Side-chain changes in a minibinder for a DUF2314 domain-containing protein

The target is a DUF2314 domain-containing protein from Aeromonas.

Target sequence: MKPYKLTNAEEKAAAFPNTFKLPDAEARASLGPGIYAKLGFEPCIENCPTERMWVLVLNRLEGQPYLYEGILKNDPEFFPPEMLSCYDVVHFSPEHILDILRP

Starting binder sequence: MVEVINKIMDTLKAVAAASGGKKRKKLLFDMAGLEYIKGLVQESASIDKIIKATKSILKMYKKRYKKHGDPDIKVLVNILKFLLKYFKEEKKKQ

All structures here, and every verdict on whether a change helps or harms binding, are computed rather than measured.

What does L28F, in the binder's second helix, do to the starting design? It gives a predicted loss of binding. L28 only grazes the target's W54 and L101, and with phenylalanine the binder has no reliably modelled position. Such light contacts do not explain the loss. The start remains the parent sequence, on which the next design is built.

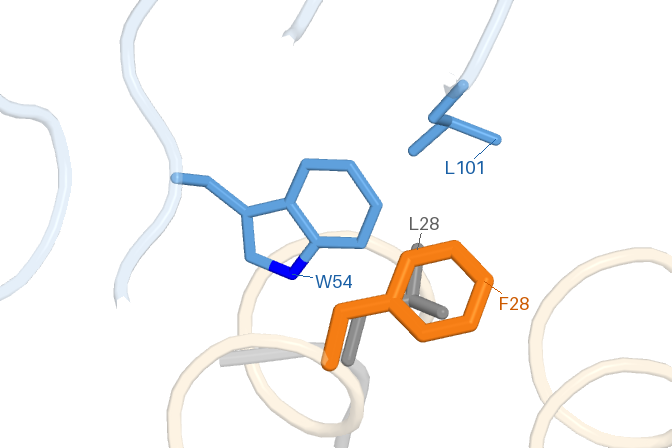
L28F beside target W54 and L101, with the old side chain in gray, the new one in orange and target residues in blue. Throughout, dashed lines are the polar contacts of just the one model drawn; the text counts only contacts that most of the models share.

How does E43M, farther along that helix, fare? It is predicted to diminish binding sharply. E43 lies against the target's K12, F16 and F20 and forms a salt bridge with K12. Methionine has no charge to pair with the lysine, which may be why this design finds no convincing placement.

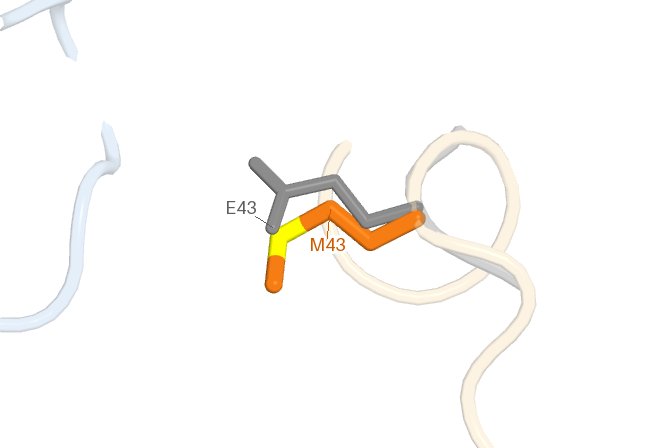
E43M, with the old binder laid onto the new pose.

What happens with S44E, in the adjoining binder loop? The result is a large predicted gain. Serine makes no lasting contact, whereas the longer glutamate reaches target F16 and T19 and hydrogen-bonds to T19. Elsewhere, binder K13 settles against target D99, and binder Q42 loses its hydrogen bond to the T19 backbone. Reach combined with a polar tip probably accounts for the gain. S44E joins the parent sequence.

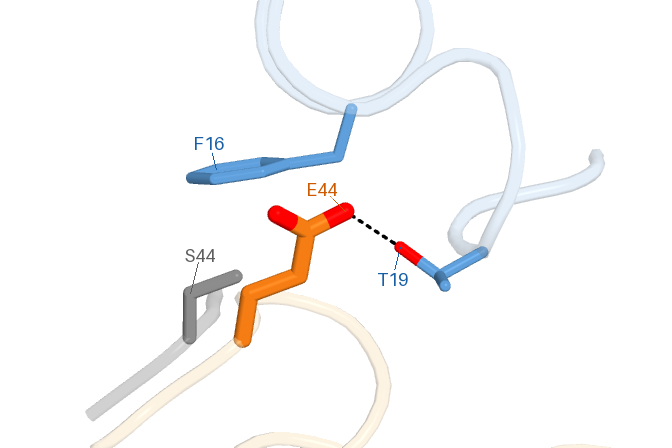
S44E with target F16 and T19.

What if L28F is now paired with L76I, in the binder's fourth helix? Together they are predicted to boost binding greatly, and both enter the parent sequence. Where L28 rests on target W54, F28 fits against Y36, W54, K73 and L101, and its backbone hydrogen-bonds to target N74. Binder K25 also gains contact with target C86.

An aromatic ring plausibly suits this largely nonpolar patch, and neither residue at binder position 76 touches the target steadily. Still, L28F alone gives a predicted loss in the starting design, so the gain cannot be assigned to it and may depend on L76I, the presence of E44, or both.

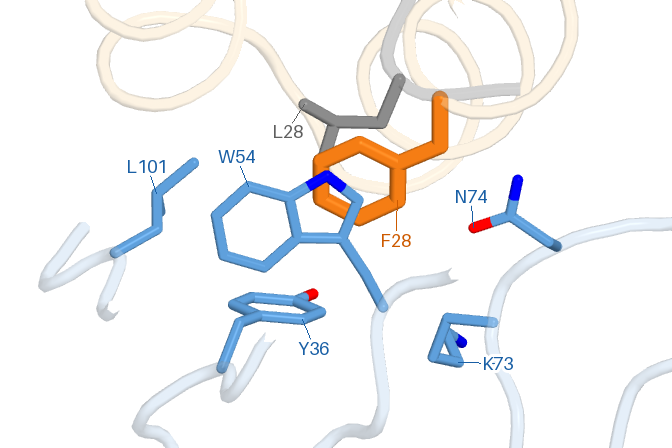
L28F among target Y36, W54, K73, N74 and L101.

How does the binder respond to K25Y in its second helix? Predicted binding falls steeply. K25 forms a salt bridge with target D75 and leans on C86 and Y87, while tyrosine holds no steady contact. Binder K13 also loses its packing against target D99 and L101 and its hydrogen bond to the I100 backbone. A positive charge near D75 seems more useful than a ring.

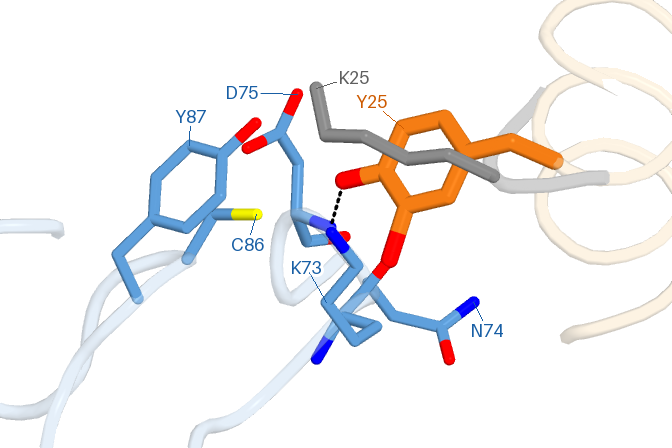
K25Y with target K73, N74, D75, C86 and Y87.

What comes of combining Q42G and E43F? A large predicted loss follows. In the parent sequence, Q42 sits against target T19 and F20, hydrogen-bonding to T19 through its backbone and to target R52 through its side chain. Glycine removes that side chain and tends to loosen helices, while phenylalanine cannot form E43's salt bridge. Either could explain why the binder's position becomes uncertain.

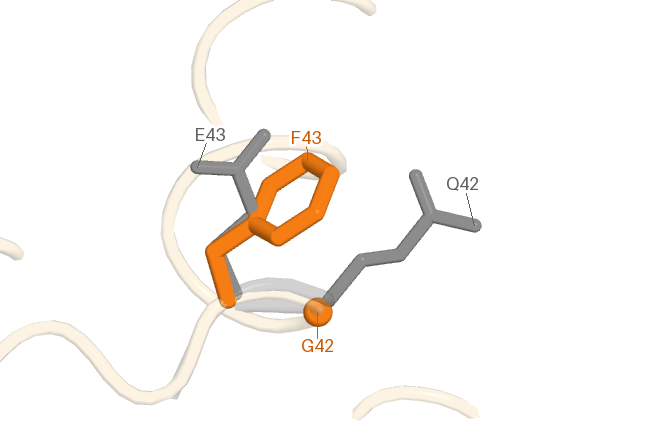
Q42G and E43F, with the old binder superimposed on the new pose.

Does V41N, in the binder's second helix, make a difference? It is predicted to diminish binding greatly. Valine and asparagine both just brush target T19, so the local contact offers no explanation. Elsewhere, binder K13 loses its packing and its hydrogen bond to target I100. New contacts from binder A32, E35 and M60 to target E77, R52 and F78, respectively, apparently fail to compensate.

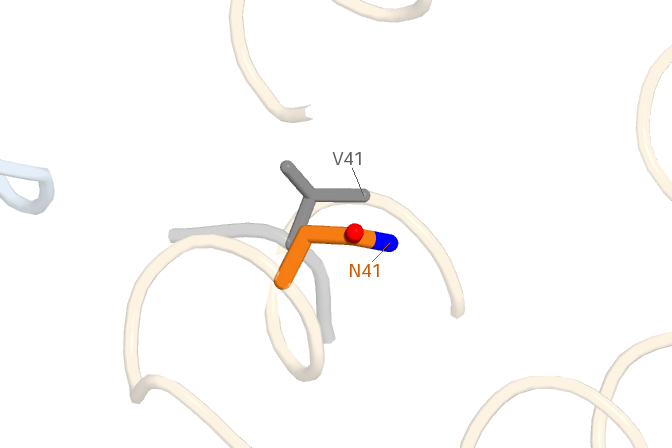
Close-up of V41N in the binder.

What is the effect of E35N, midway along the same helix? The predicted loss is large. E35 lies against the target's K38 and R52 and forms a salt bridge with that lysine. With the shorter, neutral asparagine, no dependable complex emerges, suggesting that this positive patch needs an acidic partner.

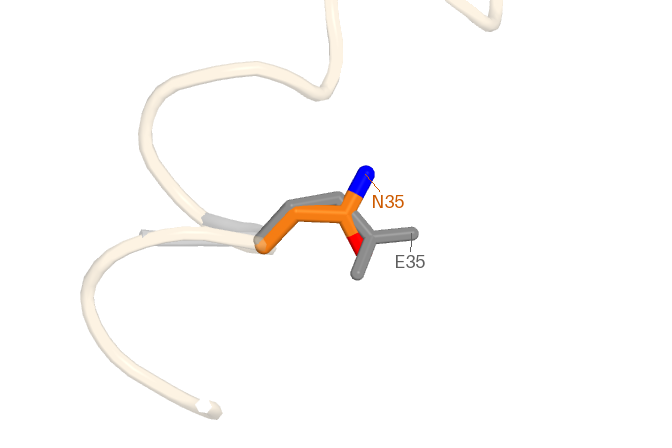
E35N, with the old binder overlaid on the new pose.

How do Q42R and E43L behave together? They bring a steep predicted loss, and the binder's placement is unresolved. Arginine puts a positive charge where Q42 hydrogen-bonds to the positive target R52, and leucine removes the charge that pairs with target K12. Both are plausible causes, and this design does not separate them.

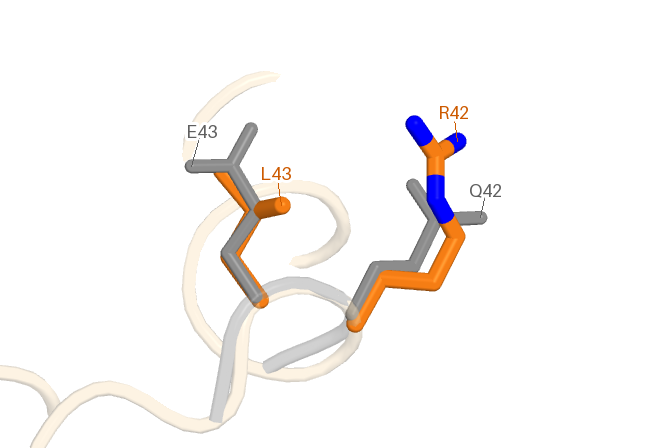
Q42R and E43L, with the old binder laid over the new pose.

What about G39W with Q42M, both in the second helix? This pair is predicted to diminish binding severely. Binder G39 makes only glancing contact with target R52, but tryptophan may be too bulky for that space. Methionine, meanwhile, lacks the amide through which Q42 bonds to R52. The modelled complex is too uncertain to tell which matters more.

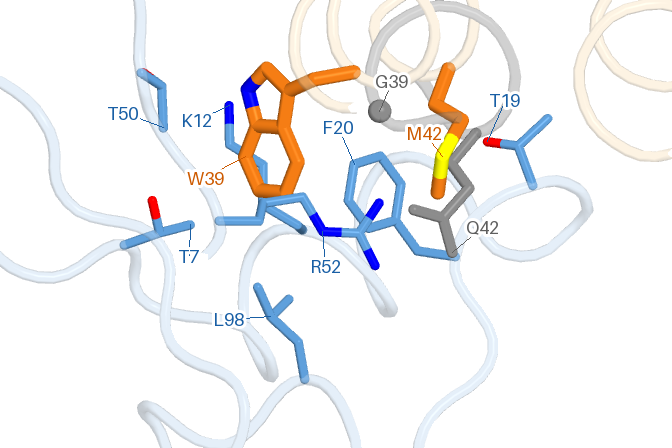
G39W and Q42M with target residues including T19, F20, T50 and R52.

What does E44Y do in the binder's loop? It produces a large predicted loss. Tyrosine still lies against target F16 and T19 but lacks glutamate's hydrogen bond to T19. Although binder Q42 regains its bond to the T19 backbone, packing at position 44 appears to be a poor substitute for the carboxylate.

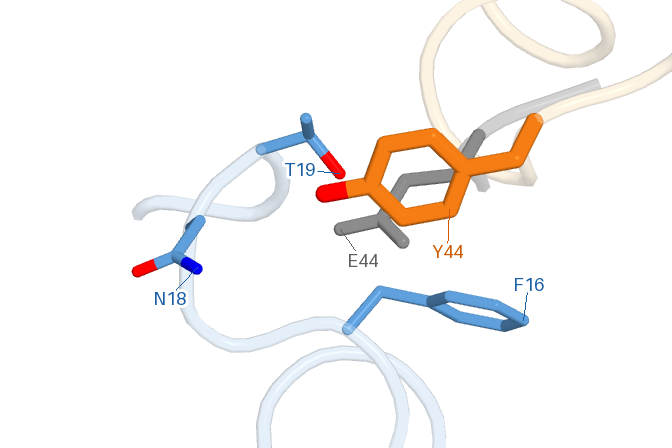
E44Y beside target F16, N18 and T19.

And how does E44M compare with the parent sequence? Predicted binding is again far lower. Methionine keeps contact with target F16 but neither rests on nor bonds to T19, and binder F28 loses touch with target K73. Serine, tyrosine and methionine all miss the T19 hydrogen bond, which supports the inference that this bond, or the charge of the group making it, matters.

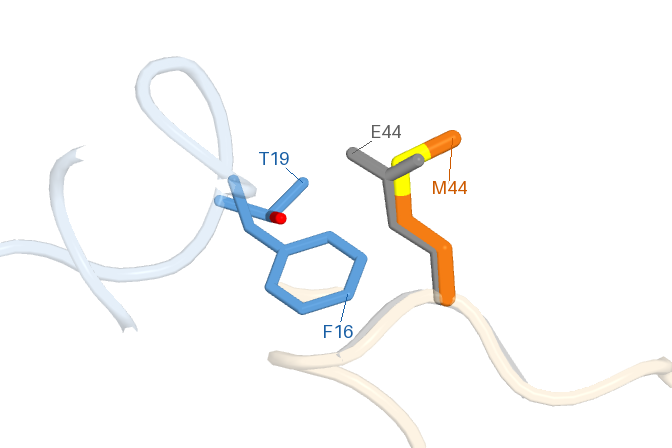
E44M beside target F16 and T19.

What follows from A17Y in the first helix together with G39Q in the second? The design shows a large predicted loss. Binder A17 nestles against target L101, and binder G39 skims target R52. Once both are enlarged, the binder cannot be placed with confidence. Crowding is a reasonable guess, though it could arise at either site.

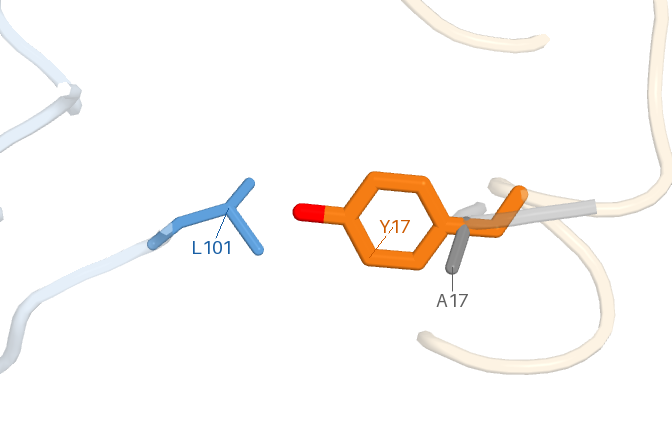
A17Y near target L101, with the old binder laid onto the new pose.

Where do E35D and Q42F take the design? They are predicted to diminish binding markedly, leaving no trustworthy bound arrangement. Aspartate keeps E35's charge but may be too short to reach target K38, while phenylalanine cannot reproduce Q42's hydrogen bond to target R52. Because the changes come together, the effect of aspartate alone stays open.

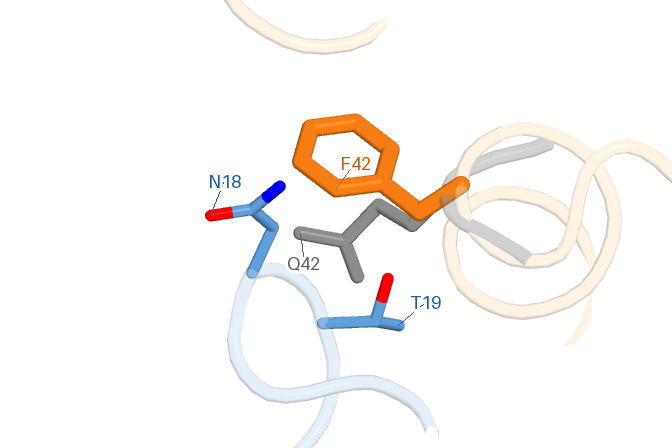
Q42F near target N18 and T19, with the old binder overlaid on the new pose.

What happens when F28Y adds a hydroxyl to the binder's ring? A large predicted loss results. Of F28's target partners, Y36, W54, K73, N74 and L101, tyrosine retains only L101. Binder K13 loses its packing and its bond to target I100, although binder E35 gains a salt bridge with target R52. The patch may have no room, or no polar partner, for the hydroxyl.

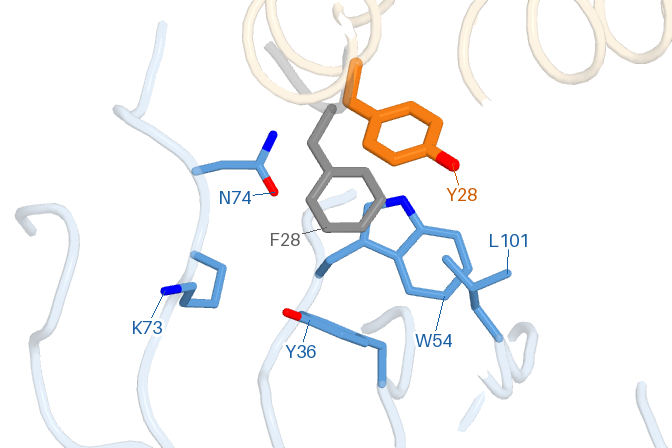
F28Y with target Y36, W54, K73, N74 and L101.

How does E43F fare on its own? It is predicted to diminish binding substantially. Phenylalanine still meets target K12, F16 and F20, but the salt bridge is gone, the binder shifts, and binder K13 again loses its packing and hydrogen bond. Taken with E43M, this suggests that charge matters at position 43 despite its aromatic surroundings.

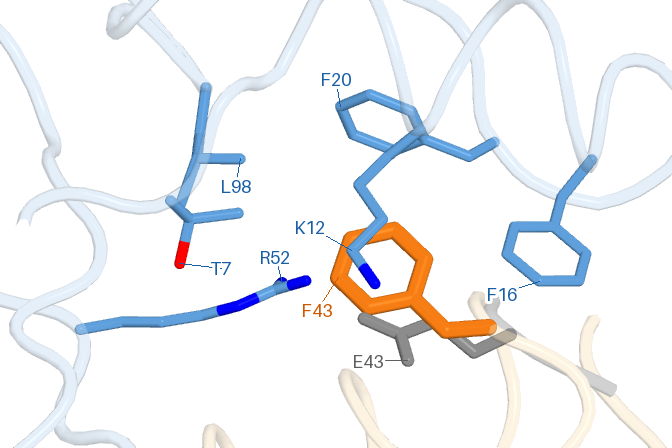
E43F with target residues including K12, F16, F20 and R52.

What does F29N, in the binder's second helix, bring? It gives a predicted gain and is carried forward. F29 lies against the acidic target residues D75 and E77. Asparagine stays against D75 and hydrogen-bonds to both its side chain and its backbone, so an amide seems the better match for this polar loop. Binder R24 and A32 gain contacts with target P103 and E77, respectively, though binder D10 comes near the like-charged target D99.

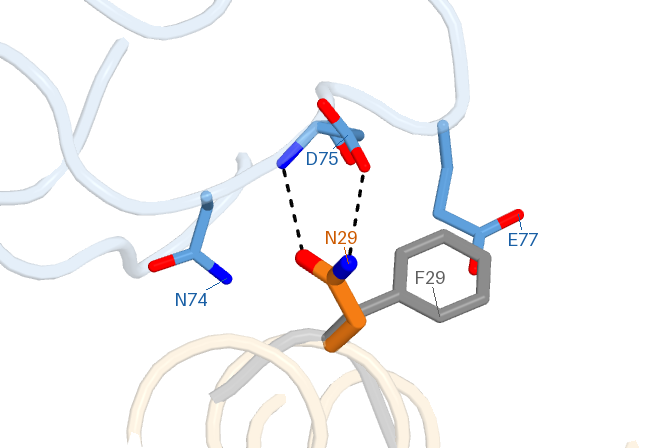
F29N with target N74, D75 and E77.

The best design overall carries L28F, F29N, S44E and L76I, which together amount to a large predicted gain over the start.

Final binder sequence: MVEVINKIMDTLKAVAAASGGKKRKKLFNDMAGLEYIKGLVQEEASIDKIIKATKSILKMYKKRYKKHGDPDIKVIVNILKFLLKYFKEEKKKQ

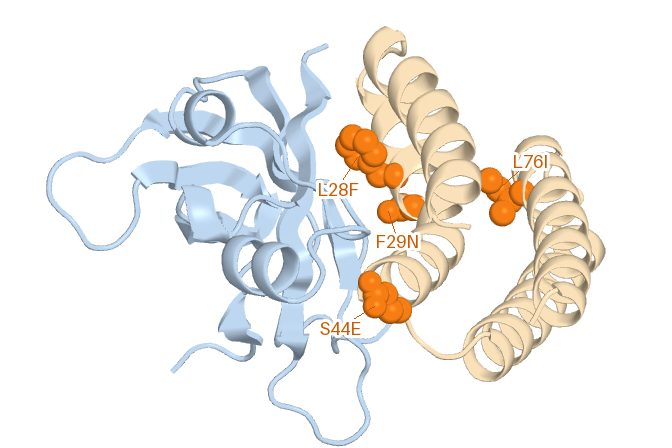
The whole final complex, with the target in pale blue, the binder in pale orange and side chains that differ from the start as orange spheres.

The predictions favor a binder whose second helix and following loop carry most of the interface. At one end, they favor phenylalanine at position 28 against target Y36, W54 and L101, at least alongside binder E44 and I76. Beside it, lysine at 25 and asparagine at 29 offer target D75 an opposite charge and hydrogen bonds. Farther along, glutamates at 35 and 43 pair with target K38 and K12, and glutamate at 44 hydrogen-bonds to target T19.

Binder Q42, which links target T19 and R52, and the small residues at binder positions 17 and 39 also look worth keeping, although they are changed only in pairs. From the first helix, binder K13 engages target D99, I100 and L101, and its contacts weaken in several designs with predicted losses.

The predictions disfavor trading the binder's salt bridges and hydrogen bonds for nonpolar or aromatic bulk, even beside the target's own rings. They also argue against tyrosine at 28 and asparagine at 35 or 41, where a modest difference in size comes with a large predicted loss.